Editing a minibinder against a Rhizobium DUF6950 protein

The target was a DUF6950 domain-containing protein from Rhizobium.

Target sequence: MLIKDYVERRVKFRWGGVGGEDCTTWCGTYAFMLTGRDPAEAFRGTYDSAEGARAIVDTAGGLAELVGPLLVGQGWRRVQQPSTGDMAVIRTLVDFEGSEAAESNVSALCFGPLWSVLGPAGPGGIAHRKAQLVACWRWSR

Starting binder sequence: NSEKSSEENEPIIAEYLKENPELADDFRDAVILFLASLGEDDSPEEVMAEILKSFRNFLISLVGDEEIVNSIKDEEVLKRLLSLVMQ

Structure prediction before any mutation:
């Protein structure tokens, strides 16, 4: 599946990624469609709130620390420069569940000059210059 | 010497783009969506720089050889290659 087709799909925002997707499980579902394996399987459905998500991330020591080993364990390689189709953790301003906007780490897909991120209003694009790249991974066969 | 490498590598990169039209179209659509997302605060120079940076990274992934893509030092050559995708 081309990433353009994925990022245009309508999806319900739902913490935990069951019956919908959150910012991280959305990237995990793309990874599943690309590779046949869901890196978010380890935590999908184990939480259903922003607080639950934060607890899982905090326990791992950060979002990149949570998802990185899962991605590498499934054959993704860490890369320094993003390209379309890569998965990343970026740091940017976000507003989930009506909270005041704050800098946070979020999961993203690289789509050319955009980071594609799922938020409560659906998929959105963030220019690379408006985010700090924390870590990036590429699927290679 | 580097000018000669760029002359030799430009058509090589162009052939990779021609042979992978689905990927080139995917990048084109990303650029179109990016341009549609711009506001009043986005300078044309910063916008083009972002596009060219991401295009260079796309080419490196497509070609699989960073040296070939990095031989393209002249921004006008890179823009010429981008125009093949955007047409």
């Amino acid at each position: 599946m081309l990433i353009k087709d994925y990022v245009e799909r309508r999806v319900k925002f739902r913490w935990g990624g069951v019956g919908g997707e959150d910012c991280t499980t959305w990237c995990g579902t793309y990874a599943f469609m690309l590779t046949g394996r869901d890196p978010a399987e380890a935590f999908r459905g184990t939480y259903d709130s922003a607080e639950g998500a934060r607890a899982i991330v905090d326990t791992a020591g950060g979002l990149a620390e949570l998802v990185g080993p899962l991605l590498v364990g499934q054959g993704w390689r860490r890369v320094q420069q993003p390209s379309t189709g890569d998965m990343a953790v970026i740091r940017t301003l976000v507003d989930f569940e009506g909270s005041e906007a704050a800098e946070s780490n979020v999961s993203a897909l690289c789509f050319g000059p955009l980071w594609s991120v799922l938020g409560p209003a659906g998929p959105g694009g963030i220019a690379h210059r408006k985010a700090q790249l924390v870590a990036c991974w590429r699927w290679s066969r | 010497n580097s000018e000669k490498s760029s002359e030799e590598n430009e058509p090589i990169i162009a052939e990779y783009l021609k042979e992978n039209p689905e990927l080139a179209d995917d990048f084109r659509d990303a650029v179109i969506l990016f341009l549609a997302s711009l506001g009043e605060d986005d300078s044309p120079e910063e916008v083009m720089a972002e596009i060219l940076k991401s295009f260079r990274n796309f080419l490196i992934s497509l070609v699989g050889d960073e040296e070939i893509v990095n031989s393209i030092k002249d921004e006008e050559v890179l823009k010429r290659l981008l125009s093949l995708v955007m047409q």

All structures and effects on binding described here were computed rather than measured.

The first variant combined L23D and D42S, which basically pushed predicted binding far downward. Binder Leu23, in helix 2, had only grazed target Leu2, while loop residue Asp42 had formed a salt bridge with target Arg129. Serine cannot supply that charge, but the variant could not be placed reliably on the target, so neither edit could be singled out. The starting design remained the baseline, meaning the best design so far.

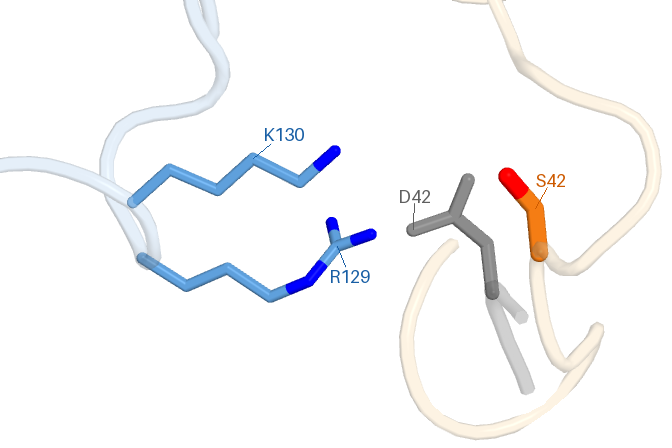
D42S near target Arg129 and Lys130, with the old side chain in gray, the new one in orange and target residues in blue. Here and below, any dashes link polar atoms that lie close in one sampled model; only those that persist from model to model count as bonds in the text.

Judged against the baseline, L33F with F34L made about no difference to predicted binding and was not kept. In helix 2, Phe33 still met target Phe111 but lost Leu114. Leu34 covered target Pro113, Leu114 and Ala127 as phenylalanine had, and binder Phe27 picked up Pro113. This patch apparently tolerated an exchange of hydrophobic shapes.

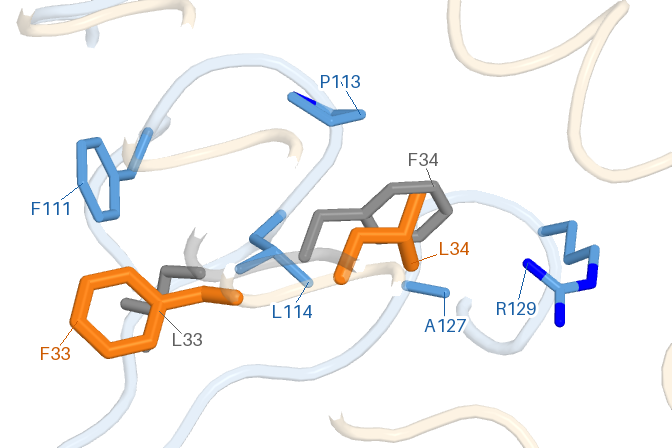
L33F and F34L beside target Phe111, Pro113, Leu114 and Ala127.

The D29Q and A30I variant came out as likely far looser than the baseline. Binder Asp29 had paired with target Lys4, and Ala30 had rested against target Phe111. No dependable binding arrangement emerged, though isoleucine may have been too bulky for the space alanine occupied.

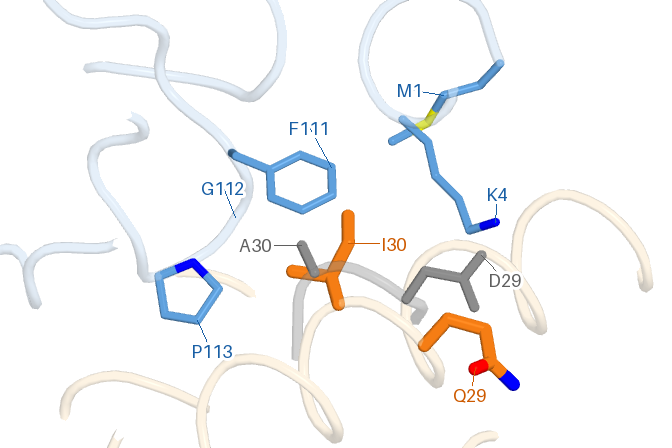
D29Q and A30I near target Lys4, Phe111, Gly112 and Pro113.

The computed verdict on D26W with F34M was greatly reduced binding. Binder Asp26 had hydrogen bonded to the backbone of target Lys4, and Phe34 had lain over target Pro113, Leu114 and Ala127. Tryptophan might have crowded the target's N-terminal end, but there was no trustworthy complex to confirm it.

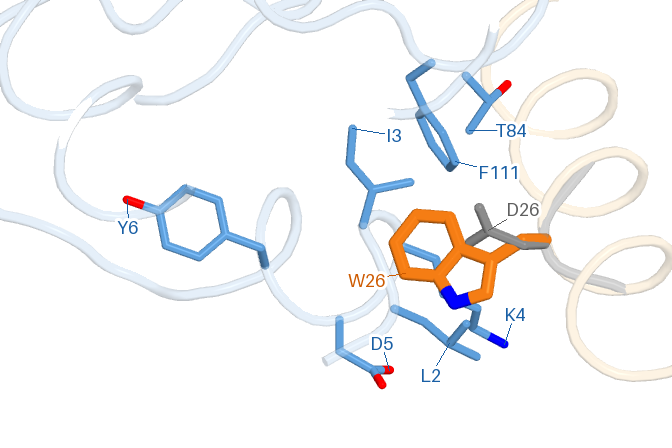
D26W laid onto the earlier design's pose, near target Leu2, Ile3, Lys4 and Phe111.

Predicted engagement of the target by the L33F and E50M variant waned sharply, and its placement became uncertain. Binder Glu50, in helix 3, had hydrogen bonded to the backbone of target His128 and Arg129 and paired with the arginine's charge. Methionine cannot replace those interactions. Since L33F had been tolerated alongside F34L, E50M was the likelier cause.

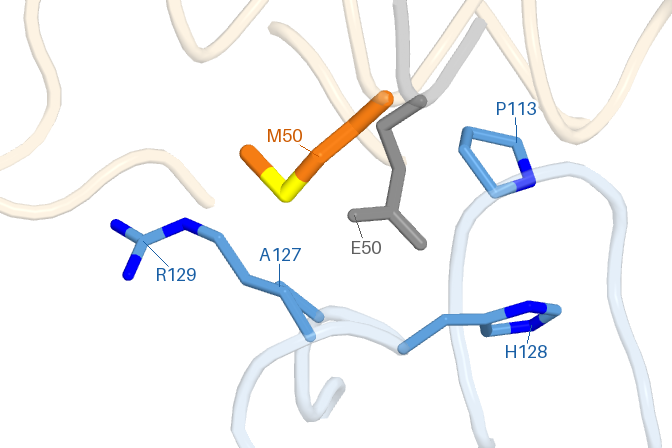
E50M beside target Pro113, Ala127, His128 and Arg129.

The D26F and A30W form of the binder was predicted to grip the target far less tightly. Aromatic rings replaced both the aspartate that bonded to target Lys4 and the small alanine against target Phe111. Crowding was plausible, although no convincing bound structure was found.

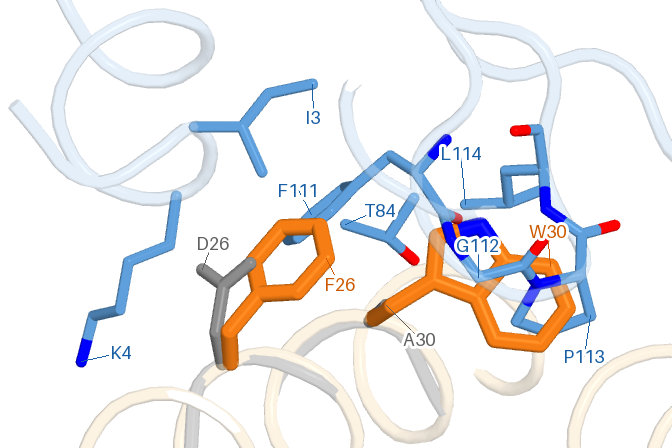
D26F and A30W laid onto the earlier design's pose, near target Ile3, Lys4, Phe111 and Pro113.

Basically, D29V alone pushed predicted binding upward. Binder Val29 gave up the salt bridge to target Lys4 but still touched that residue and also reached Phe111. Binder Asp25 took over the salt bridge and Asp26 gained contacts with target Leu2 and the Ile3 backbone, while binder Leu33 lost target Leu114. Valine probably suited the aromatic surface, with a neighbor available to handle the charge. D29V joined the baseline.

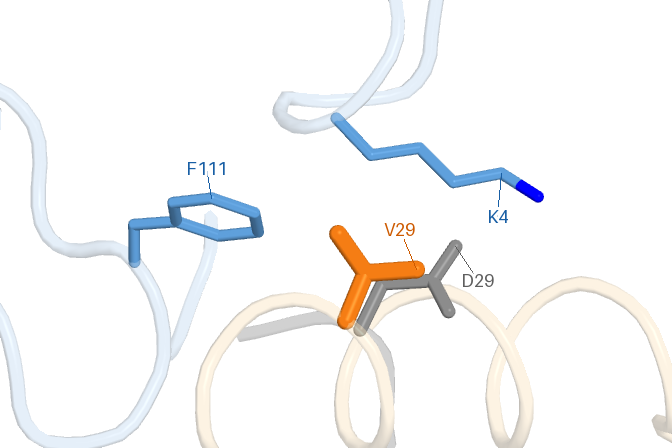
D29V beside target Lys4 and Phe111.

Judged against that baseline, D26S with L33K conferred improved binding in the prediction. Binder Ser26 gave up the backbone hydrogen bonds to target Ile3 and Lys4 and only brushed the surface. Lys33 kept target Phe111, regained Leu114 and added a salt bridge to Glu8. Lysine can lay its carbon chain over a hydrophobic patch while its tip reaches an acid, which may explain the gain, though the edits were not separated. Both were carried forward.

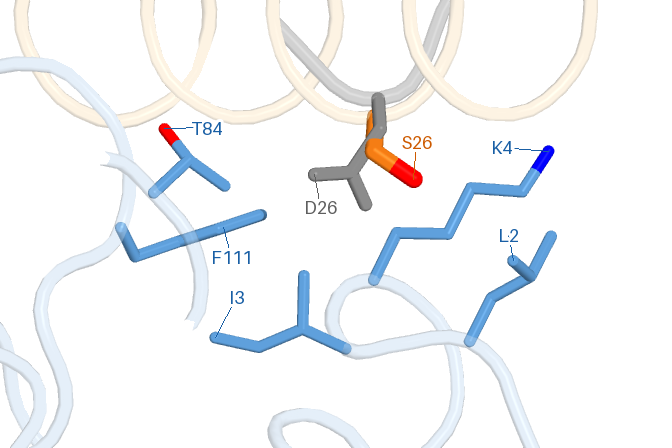
D26S near target Leu2, Ile3, Lys4, Thr84 and Phe111.

N57D gave a binder that was likely looser than the baseline. In helix 3, Asn57 had hydrogen bonded to the backbone of target Pro82, whereas Asp57 retained only its own backbone's bond to target Ser83. Aspartate lacks the amide hydrogens needed to donate to a carbonyl, a reasonable explanation for the loss.

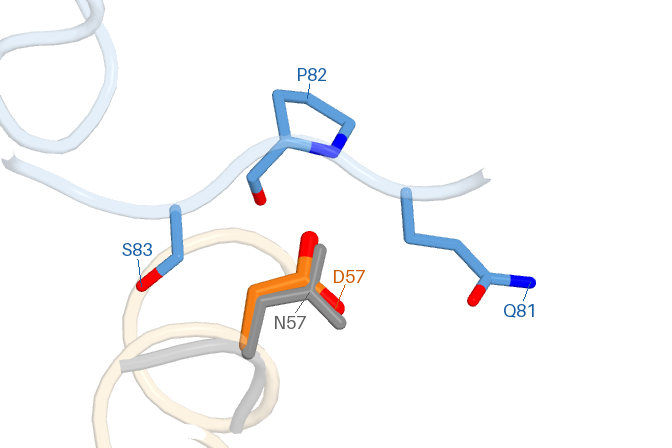
N57D beside target Gln81, Pro82 and Ser83.

The verdict on F34Y with S61D was improved predicted binding. Binder Tyr34 kept its ring against target Pro113 and Leu114 and added a hydrogen bond to Arg129. In helix 3, Ser61 had hardly reached target Ser83 and Arg138, but Asp61 settled against both, hydrogen bonding to the serine and forming a salt bridge with the arginine. Either edit or both could have helped, and both entered the baseline.

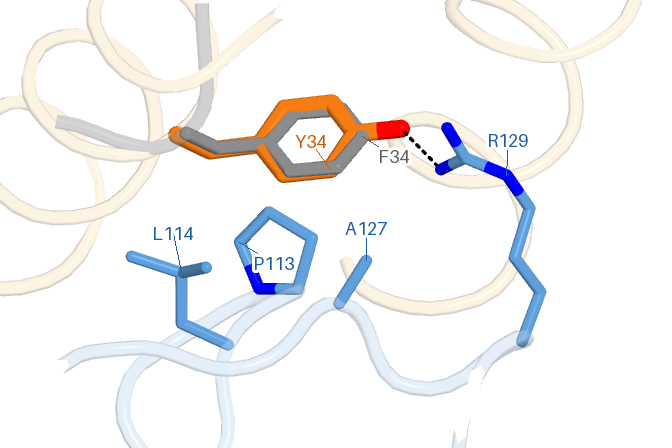
F34Y beside target Pro113, Leu114, Ala127 and Arg129.

With E50M and N57Q, modelled engagement of the target fell steeply. Binder Met50 touched target Pro113 and His128 but lost glutamate's hydrogen bonds and salt bridge. Gln57 leaned on target Ser83, which Asn57 had by then only skimmed. Binder Tyr34 also lost its bond to target Arg129, and binder Asp61 sat less snugly on Ser83. Nonpolar contact seemed a poor substitute for the polar network around Arg129.

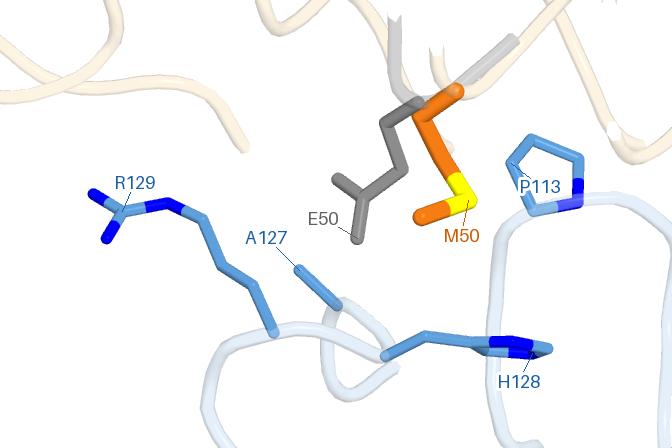
E50M among target Pro113, Ala127, His128 and Arg129.

The D61N form was expected to grip the target about as tightly as the baseline. Binder Asn61 stayed against target Ser83 and Arg138 without the hydrogen bond or salt bridge, suggesting that those bonds contributed little overall. The baseline kept Asp61.

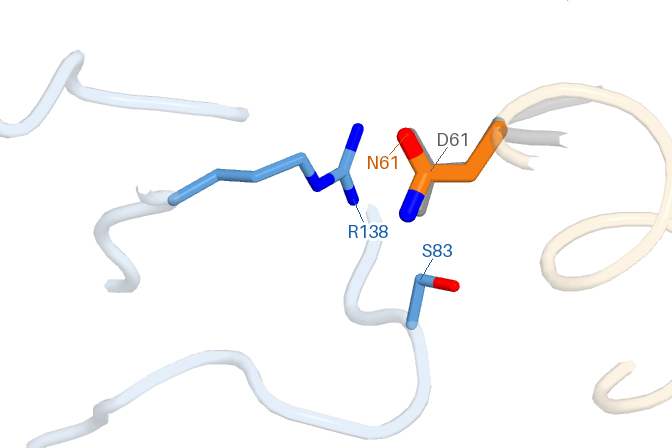
D61N beside target Ser83 and Arg138.

Together, A30V and K33L basically drove predicted binding far downward, leaving no reliable placement. Leucine could not preserve binder Lys33's salt bridge to target Glu8. However, earlier designs had docked with Leu33, so the extra bulk of Val30 against target Phe111 was also a strong suspect.

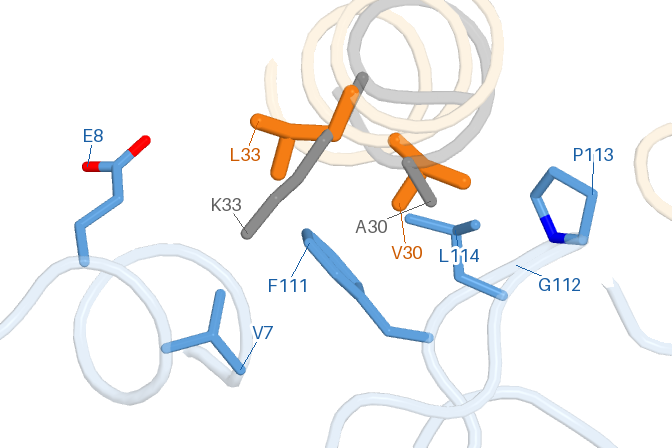
A30V and K33L near target Val7, Glu8, Phe111 and Leu114.

Compared with the baseline, D25Q with E50D conferred diminished predicted binding. Binder Gln25 touched target Lys4 but no longer paired with its charge. Asp50 kept the salt bridge to target Arg129 yet lost the backbone bonds to His128 and Arg129, presumably because it was shorter. Either loss could have mattered, and a new contact between binder Ser54 and target Gly112 did not compensate.

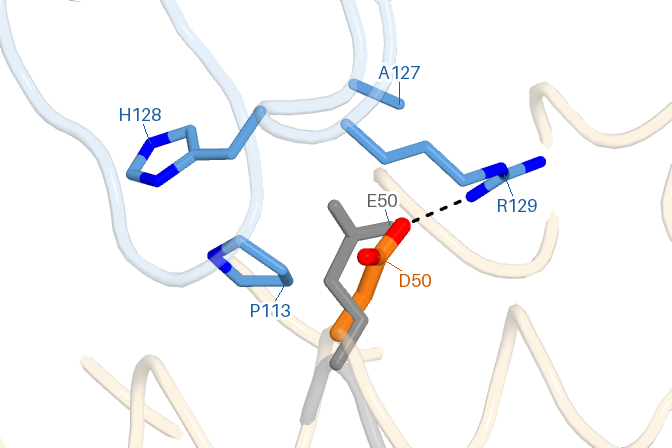
E50D beside target Pro113, Ala127, His128 and Arg129.

The V31Y variant was likely a looser binder than the baseline. Both valine and tyrosine at this helix 2 position made only glancing contact with target Pro113, so the contacts did not explain the result.

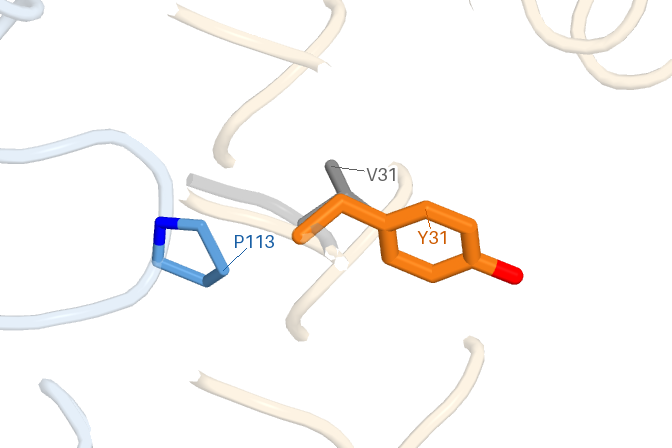
V31Y near target Pro113.

For Y34D with E50Q, the computed verdict was greatly reduced binding. Binder Asp34 still met target Pro113 and Leu114 and formed a salt bridge with Arg129, but Gln50 merely rested against His128, without glutamate's polar bonds. Binder Val29 also lost its close fit with target Lys4, as did binder Asp61 with target Arg138. Moving the negative charge to position 34 apparently could not replace the original arrangement.

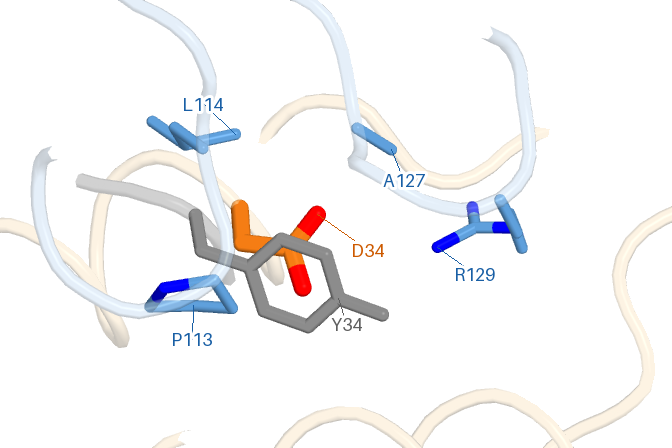
Y34D beside target Pro113, Leu114, Ala127 and Arg129.

Predicted engagement by the K33R and E50D variant waned. Binder Arg33 held the salt bridge to target Glu8 but left Phe111 and Leu114, while Asp50 again paired with target Arg129 without the backbone bonds. Both charges survived, which suggested that side chain shape and reach mattered too.

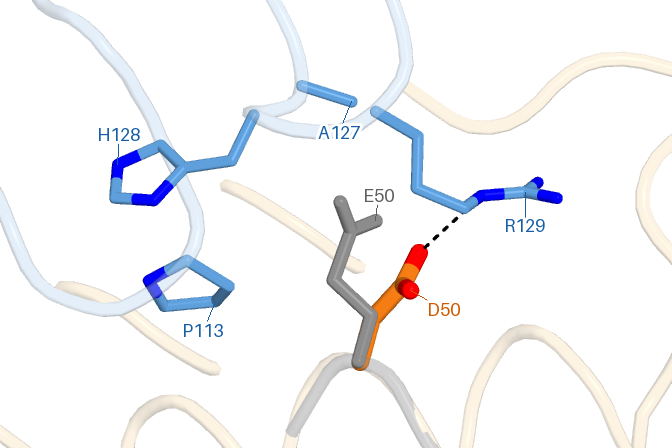
E50D among target Pro113, Ala127, His128 and Arg129.

The D25E and A30F form was predicted to hold the target far less tightly and could not be positioned with any certainty. Binder Glu25 kept the charge that had paired with target Lys4, whereas Phe30 put a large ring where a methyl group had met target Phe111. That made A30F the more probable cause, though it was not tested alone.

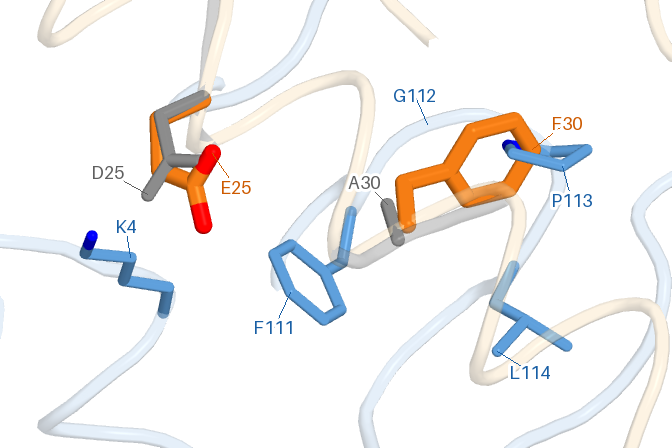
D25E and A30F laid onto the earlier design's pose, near target Lys4, Phe111, Gly112 and Pro113.

The best design overall carried D26S, D29V, L33K, F34Y and S61D. It had a confidently modelled interface and was predicted to bind far better than the start.

Final binder sequence: NSEKSSEENEPIIAEYLKENPELADSFRVAVIKYLASLGEDDSPEEVMAEILKSFRNFLIDLVGDEEIVNSIKDEEVLKRLLSLVMQ

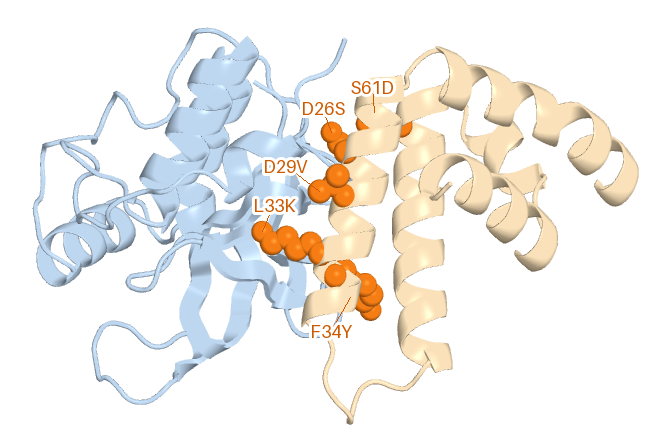
The whole final complex, with the target in pale blue, the binder in pale orange and side chains that differ from the start as orange spheres.

The predictions favored a binder whose helix 2 fitted closely over target Phe111, Gly112, Pro113 and Leu114, using Phe27, a compact hydrophobic Val29 and a small Ala30. Binder Lys33 and Tyr34 combined nonpolar contact there with polar tips that reached target Glu8 and Arg129, respectively. Around that patch, binder acids met target bases: Asp25 with Lys4, Asp42 and Glu50 with Arg129, and Asp61 with Arg138. Position 50 appeared to need both the charge and the length of glutamate, whereas asparagine served about as well at 61 and serine sufficed at 26.

The predictions disfavored tyrosine at binder position 31 and aspartate at 57, each tested alone. Every variant that enlarged Ala30, replaced Glu50 or put an aromatic ring at 26 also lost predicted binding. Those changes always came with a second edit, so the case for avoiding them rested on a repeated pattern.